# Side-chain replacements in a nanobody against a bacterial aminoglycoside nucleotidyltransferase

This site on a bacterial aminoglycoside nucleotidyltransferase poses a mixed chemical problem. Its loops and helices present aromatic and aliphatic groups alongside both acidic and basic side chains, so a binder must cover nonpolar surface while leaving nearby charges with a partner or access to water. All structures and binding changes described here are computational predictions, not experimental observations.

Target sequence: MEAYESFGQKSHVIMSGEAVVELMRLCEQNGIEVFVDGGWGVDALLGRQTRPHADLDIALQHKDVPKLRALLEARGYKDVPRDDTRDCNFVMGDDRGHEVDFHSYTFDAHGKLVFGLEYPLASLTGTGSIQGYSVKCISPEWMVKFHSGYELDEDDYHDVLALCEQFGIALPAEYERFT

Starting nanobody: QVQLVESGGGLVQAGDSLRLSCAASGRISRIRHMAWFRQAPGKEREFVAAINIIIGTTYYADSVRGRFTISKDNAKNTVNLRMNSLKSEDTAIYYCAAQRDNGVTLYEEEDAYPYWGQGTQVTVSS

Backbone model:
């Protein structure tokens, strides 16, 4: 059973705003810099929750992964195996349906990415809030660019439109077919 | 769970250009990198080019840099490989590969790609 089906909900895979704030506070208290990406990153930039989110996407330095992993394990999180799990990209989840999708990277002293997932340095510059709690997140401009990819859907369009309206960003051409 | 279908292969003369296409289908919304690999007769499969379909960063093997161009068309769920100035040593079966999550140091590694197409033959006659 995964993200998924048959018990009064399977899809109890909902990462609540309360759980996000709890995790972000834990990171801050332990000196772990984390940037919120994905659907929660959009809502953080907007300053309000616009829809339910199945997981929390976080971006962080790979050197901090072992410490955060241990903190989450102490709180009942365990690895959620996937066929594409990697050292720099993996999911941890608890028994309450919370899932945290880790995206890690390493930059050298000159800002060149030498390990992990491709986060341009300019993208790691956003700030926002979730339930009044201040968080670091992907910048508005890069969040719009990150909404590229295959099979863009109505959630992608909703997120991009809201960002473009609030931050004065021109709607990318790939979304014109939704208008 | 991800299906990749290559097209555009064929027989051409040295110096010609050719365009390969790879169409992705299935559970593709989380794909992050698409790549081309090739295998010449009697040789191991080797990396040709890769693209991050989200941010557009491209990577090339030294043997094709400056001659081949990888590009994305996210609206059609495809990547393309434009091959210019073809040489006889470019003769191979060309395979499309995809991964949902990758690291920048692993884009050349075939073991980093769980999803593969069936391949399309490119033959360059001199």
């Amino acid at each position: 059973m995964e993200a998924y089906e048959s018990f009064g909900q399977k899809s109890h895979v909902i990462m609540s705003g309360e759980a996000v704030v709890e995790l972000m506070r834990l990171c801050e208290q332990n000196g772990i810099e984390v940037f919120v990406d994905g659907g929660w990153g959009v809502d953080a930039l907007l300053g309000r929750q616009t829809r339910p989110h199945a997981d929390l996407d976080i971006a962080l330095q790979h050197k901090d992964v072992p410490k955060l992993r241990a903190l989450l394990e102490a709180r009942g999180y365990k690895d959620v195996p996937r066929d594409d799990t990697r050292d720099c990209n993996f999911v941890m989840g608890d028994d309450r349906g919370h899932e945290v999708d880790f995206h890690s990277y390493t930059f050298d002293a000159h800002g060149k990415l030498v390990f992990g997932l491709e986060y341009p340095l300019a993208s790691l510059t956003g700030t926002g809030s979730i339930q009044g709690y201040s968080v670091k997140c992907i910048s508005p401009e890069w969040m719009v660019k990150f909404h590229s990819g295959y099979e863009l859907d109505e959630d992608d369009y909703h997120d991009v439109l809201a960002l473009c309206e609030q931050f004065g960003i021109a709607l990318p051409a790939e979304y014109e077919r939704f208008t | 769970q991800v299906q990749l279908v290559e097209s555009g292969g064929g027989l051409v003369q040295a110096g010609d250009s050719l365009r390969l296409s790879c169409a992705a289908s299935g559970r593709i919304s989380r794909i992050r990198h698409m790549a081309w690999f090739r295998q010449a007769p009697g040789k191991e499969r080797e990396f040709v080019a890769a693209i991050n379909i989200i941010i557009g960063t491209t990577y090339y093997a030294d043997s094709v840099r400056g001659r081949f161009t990888i590009s994305k068309d996210n609206a059609k769920n495809t990547v393309n490989l434009r091959m210019n100035s073809l040489k006889s040593e470019d003769t191979a079966i060309y395979y499309c590969a995809a991964q949902r999550d990758n690291g920048v140091t692993l884009y050349e590694e075939e073991d980093a790609y769980p999803y593969w197409g069936q391949g399309t033959q490119v033959t360059v006659s001199s």

Numbering runs sequentially along each chain and follows no antibody scheme. In the starting model, CDR1, CDR2 and framework residues surround target Tyr150. CDR2 also reaches target Glu118, Trp142 and Phe146, while CDR3 meets the target around Asp84 and Gly116.

1. Replacing Thr105 with Asn and Leu106 with Asp in CDR3 gives a predicted loss. Binder Thr105 grazes target Val114 and Phe115, and Leu106 grazes target Arg86. Asn keeps only the light contact with Val114, and Asp finds no lasting partner. Reduced nonpolar contact may be the cause, but the two effects cannot be separated. The starting design is retained.

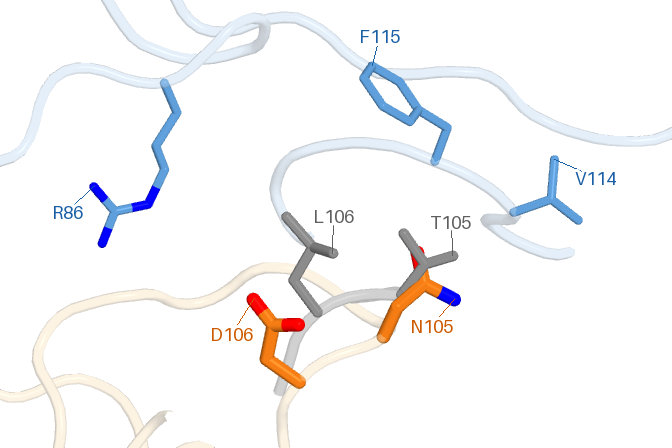
Thr105 to Asn and Leu106 to Asp, with old side chains in gray, new ones in orange and target Arg86, Val114 and Phe115 in blue. These views use one predicted model apiece and draw its polar contacts as dashes; the text counts only contacts that most of the models share.

2. With Ile55 to Val in CDR2, the nanobody is predicted to bind worse. Ile lies against target Glu118, Trp142 and Phe146. Val, one carbon smaller, keeps Glu118 and Trp142 and meets target Pro120, but loses Phe146. The extra reach of Ile probably helps it cover this aromatic patch, and Ile stays.

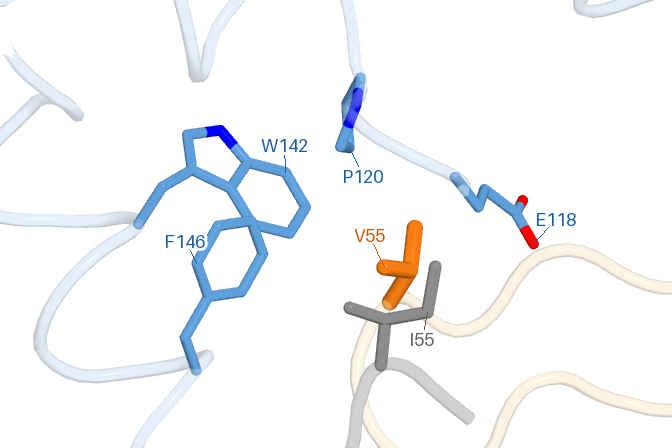
Ile55 to Val, with target Glu118, Pro120, Trp142 and Phe146.

3. Ile53 to Leu in CDR2 has a negative predicted effect. Both isomers rest against target Tyr150, but binder Ile31 loses its contact with that residue in the Leu design. Moving the branch point may disturb how neighboring side chains fit around the ring. The replacement is dropped.

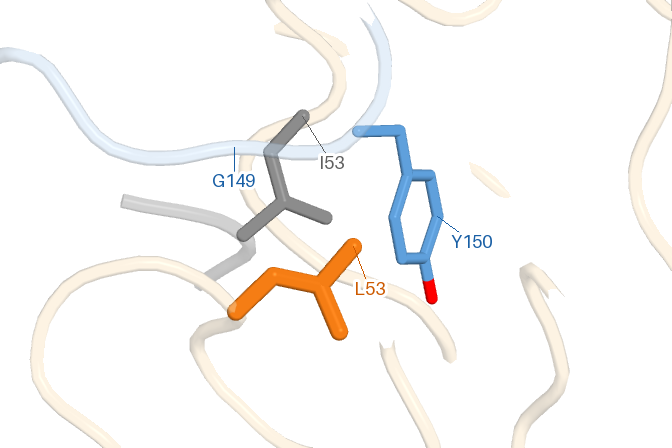
Ile53 to Leu, with target Gly149 and Tyr150.

4. Ile53 to Val in CDR2 is combined with Asp101 to Asn in CDR3, and predicted affinity falls. Originally, binder Ile53 contacts target Tyr150, while binder Asp101 touches target Asn89 and sits near the like charge of target Asp84. Asn could in principle relieve that repulsion, but this design cannot be placed reliably on the target, so its contacts offer no explanation. Neither replacement is kept.

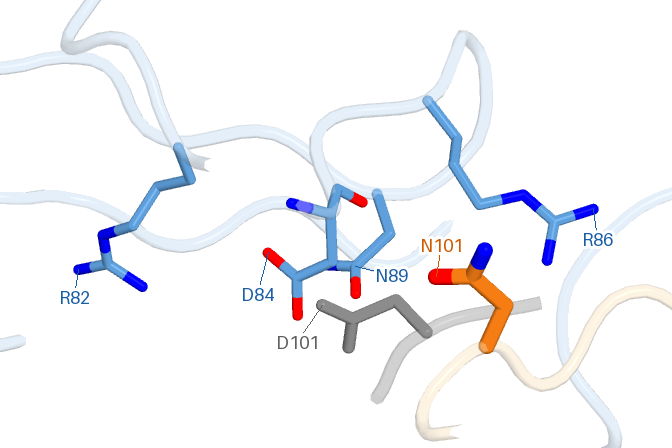
Binder Asp101 to Asn, with target Arg82, Asp84, Arg86 and Asn89.

5. Ile55 to Gln produces a large predicted loss. The model gives no dependable arrangement of the complex to compare with the original packing on target Trp142 and Phe146. A flexible, polar amide is plausibly a poor substitute for a hydrocarbon against these rings.

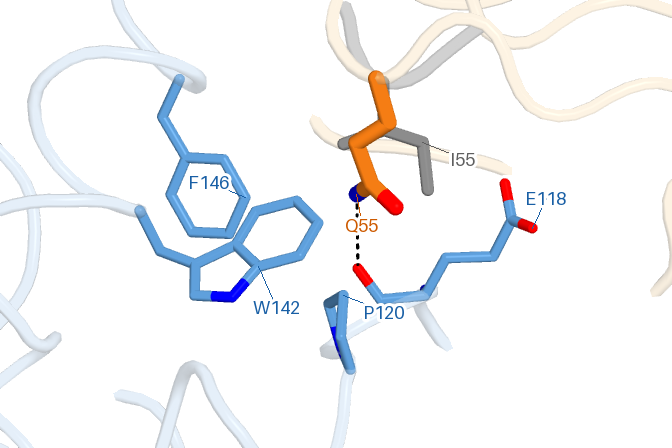
Ile55 to Gln, with target Glu118, Pro120, Trp142 and Phe146.

6. The design carrying Ile55 to Tyr is predicted to bind much worse. Its placement is also uncertain, leaving the new contacts unknown. Tyr may be too bulky for the space that Ile occupies, which, together with Val and Gln, suggests that both size and nonpolar character matter here. The starting nanobody remains the best design so far.

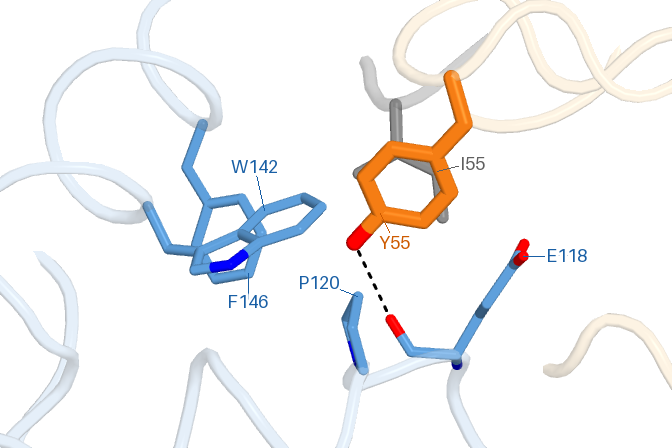
Ile55 to Tyr, with target Glu118, Pro120, Trp142 and Phe146.

7. With Gly103 to Asp and Pro114 to Asp, both in CDR3, the modelled interface improves. Binder Gly103 only brushes target Cys88, Gly116 and Leu117, whereas Asp103 lies against target Phe115 and Gly116 and hydrogen-bonds to the Gly116 backbone. Binder Pro114 has no persistent partner, but Asp114 forms a salt bridge with target Arg86. These additions apparently outweigh the costs, which include binder Arg100 approaching the same positive charge and binder His33 losing its hydrogen bond to target Glu118. Neither replacement is tested alone, and both are carried forward in the best design so far.

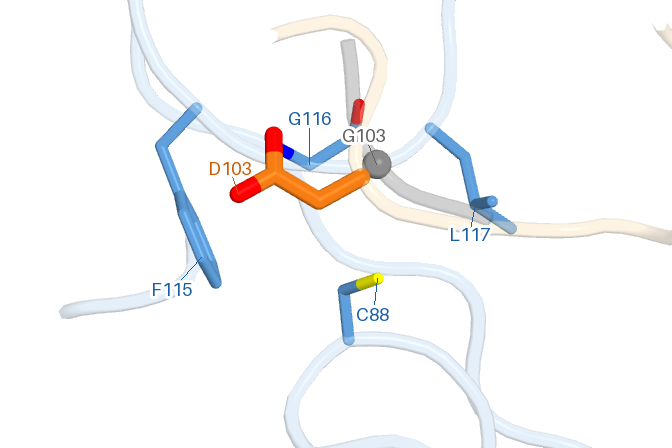
Gly103 to Asp, with target Cys88, Phe115, Gly116 and Leu117.

8. Ser29 to Asn and Arg30 to Leu in CDR1 lower predicted affinity relative to design 7. Asn contacts target Glu151 more fully than Ser does. However, binder Arg30 forms a salt bridge with target Asp84 in design 7, and Leu makes no stable contact in its place. The missing charge pair is a plausible contributor, although the replacements are not separated. Both are discarded.

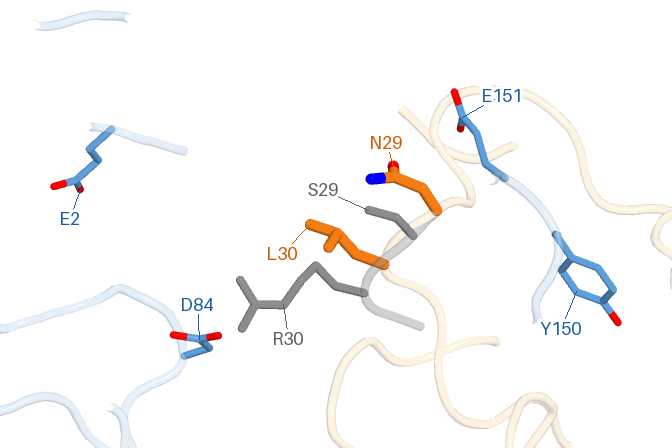
Ser29 to Asn and Arg30 to Leu, with target Glu2, Asp84, Tyr150 and Glu151.

9. Pairing Ile53 to Leu in CDR2 with Val104 to Ile in CDR3 leads to a predicted loss. Ile104 preserves the backbone hydrogen bond to target Gly116 and extends its packing to target Val114 and Phe115. The nanobody shifts, however, and binder Leu53, Ile28 and Met34 no longer rest on target Tyr150. As in design 3, poorer packing around that ring may be responsible. The pair is not kept, and the effect of Ile104 alone is unknown.

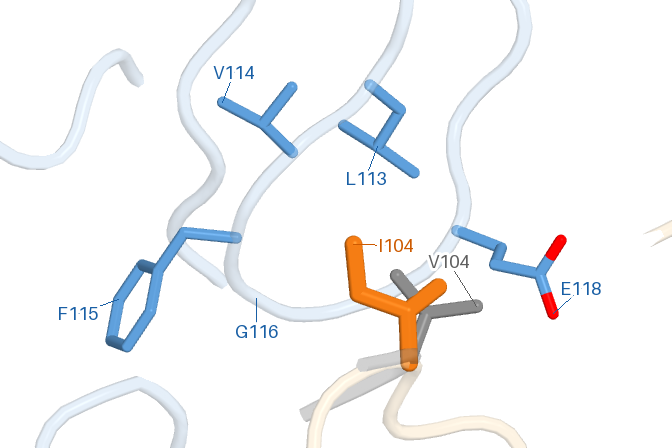
Val104 to Ile, with target Leu113, Val114, Phe115, Gly116 and Glu118.

10. For Arg27 to Ala in CDR1, the predicted effect is negative. Arg makes only glancing contact with target Glu151, and Ala has no regular partner. Elsewhere, some contacts form while others lapse, including those of binder Asn74 with target Gly149 and Tyr150. Arg may provide a longer-range attraction to the acidic target surface, but the evidence is thin. It is retained.

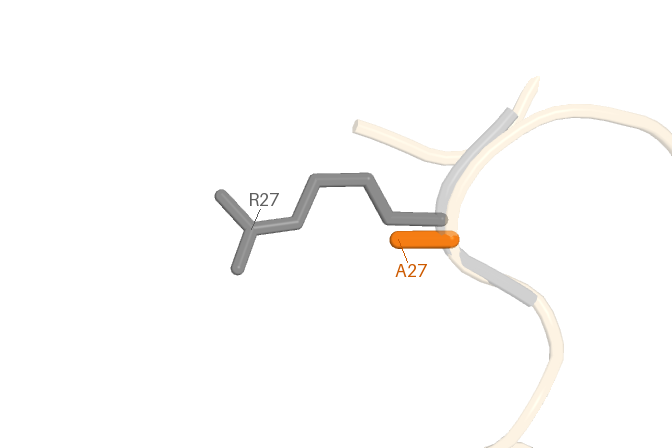
Arg27 to Ala, with the old binder overlaid on the new pose and no target residue near enough to draw.

11. On replacement of Val104 with Lys, predicted affinity falls sharply. Val sits against target Leu113 and Glu118, and its backbone hydrogen-bonds to that of target Gly116. Lys holds none of these contacts and forms no salt bridge with Glu118, while binder Asp103 also loses its bond to Gly116. A long, charged side chain seems incompatible with this close pairing of loops, so Val stays.

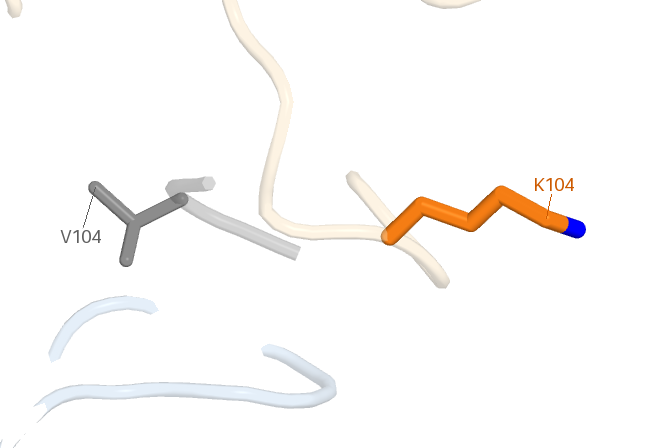
Val104 to Lys, with the old binder overlaid on the new pose and no target residue near enough to draw.

12. Arg27 to Phe brings a large predicted loss. Both side chains merely skim target Glu151, and the contacts do not explain the size of the effect. Phe and Ala both remove a positive charge, which is consistent with an electrostatic role for Arg. Design 7 is still the best design so far.

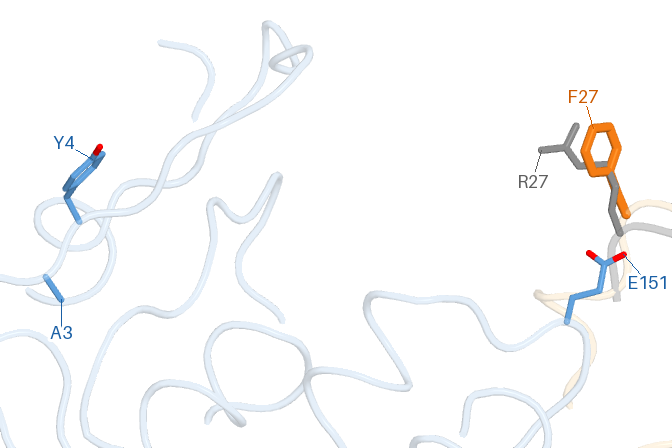
Arg27 to Phe, with target Ala3, Tyr4 and Glu151.

13. With Arg30 to Tyr in CDR1, the modelled interface deteriorates. The salt bridge to target Asp84 gives way to a faint contact with target Glu5, and binder Ile28 loses its backbone hydrogen bond to target Glu151. This single replacement supports the inference from design 8 that a positive charge suits the position, and it is not adopted.

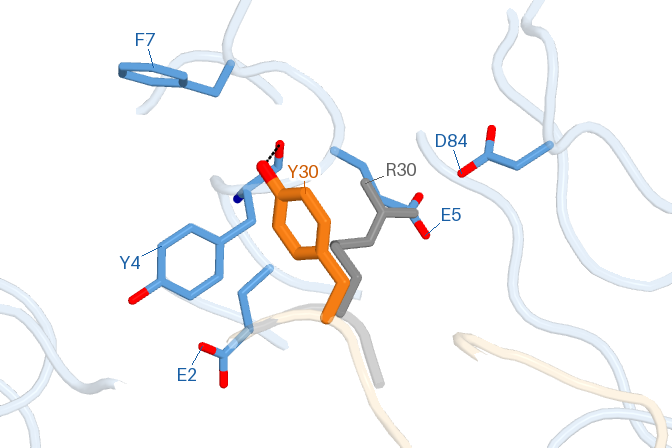
Arg30 to Tyr, with target Glu2, Tyr4, Glu5, Phe7 and Asp84.

14. A design with Ile55 to Ala in CDR2 and Asp101 to Ser in CDR3 is predicted to bind much worse. In design 7, binder Ile55 contacts target Glu118, Pro120, Trp142 and Phe146, while binder Asp101 lightly touches target Arg86, Asn89 and Leu117. No trustworthy geometry emerges for the new complex. Lost packing at position 55 would fit the earlier results, but Ser may also contribute. Neither is carried forward.

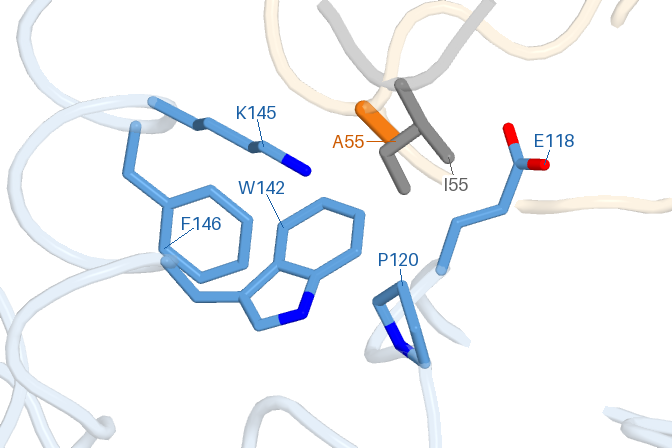
Ile55 to Ala, with target Glu118, Pro120, Trp142, Lys145 and Phe146.

15. His33 to Asn in CDR1 yields a large predicted gain and is kept. His has only marginal contact with target Glu118 in design 7, and Asn has no consistent target partner, so direct contacts do not explain the result. Elsewhere, binder Ile31 regains target Tyr150 and binder Ile54 meets target Ser148, while losses include binder Met34 on target Tyr150 and binder Val104 on target Leu113. The smaller side chain may let the surrounding loops settle more favorably.

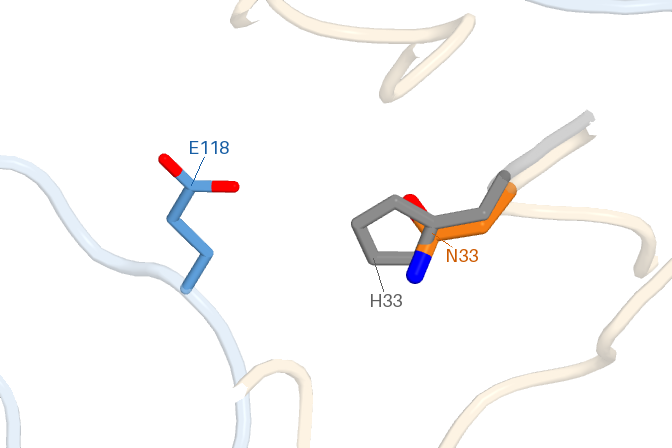
His33 to Asn, with target Glu118.

Design 15 is the best overall, combining His33 to Asn, Gly103 to Asp and Pro114 to Asp. It is predicted to bind much better than the starting nanobody, and its interface is modelled with confidence.

Final sequence: QVQLVESGGGLVQAGDSLRLSCAASGRISRIRNMAWFRQAPGKEREFVAAINIIIGTTYYADSVRGRFTISKDNAKNTVNLRMNSLKSEDTAIYYCAAQRDNDVTLYEEEDAYDYWGQGTQVTVSS

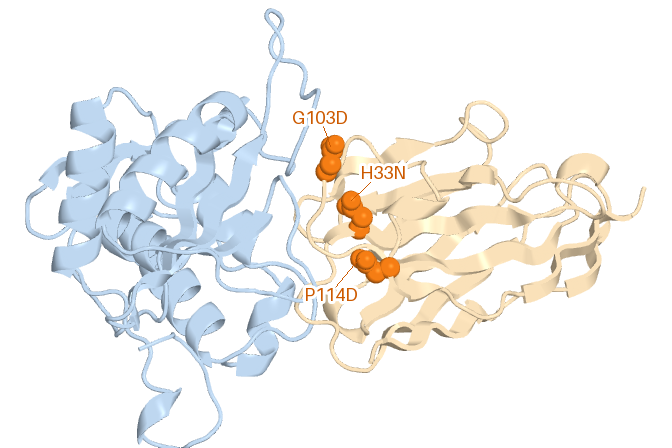
The final complex, with the target in pale blue, the binder in pale orange and side chains that differ from the start as orange spheres.

The predictions favor closely fitted aliphatic side chains on the target's aromatic residues. Binder Ile55 covers target Trp142 and Phe146, and binder Ile53 joins Ile28 and Ile31 around target Tyr150. Polar binder residues Asn52, Thr57 and Tyr59 supply hydrogen bonds to target Glu118, with Asn preferred over His at nearby binder position 33. In CDR3, a compact nonpolar Val104 supports backbone pairing with target Gly116, and Asp103 and Asp114, favored as a pair, engage the Gly116 backbone and target Arg86 respectively. The predictions argue against smaller, polar or aromatic residues at binder position 55, altered branching at 53, Lys at 104, and removal of the arginines at 27 and 30, even where their direct contacts look modest.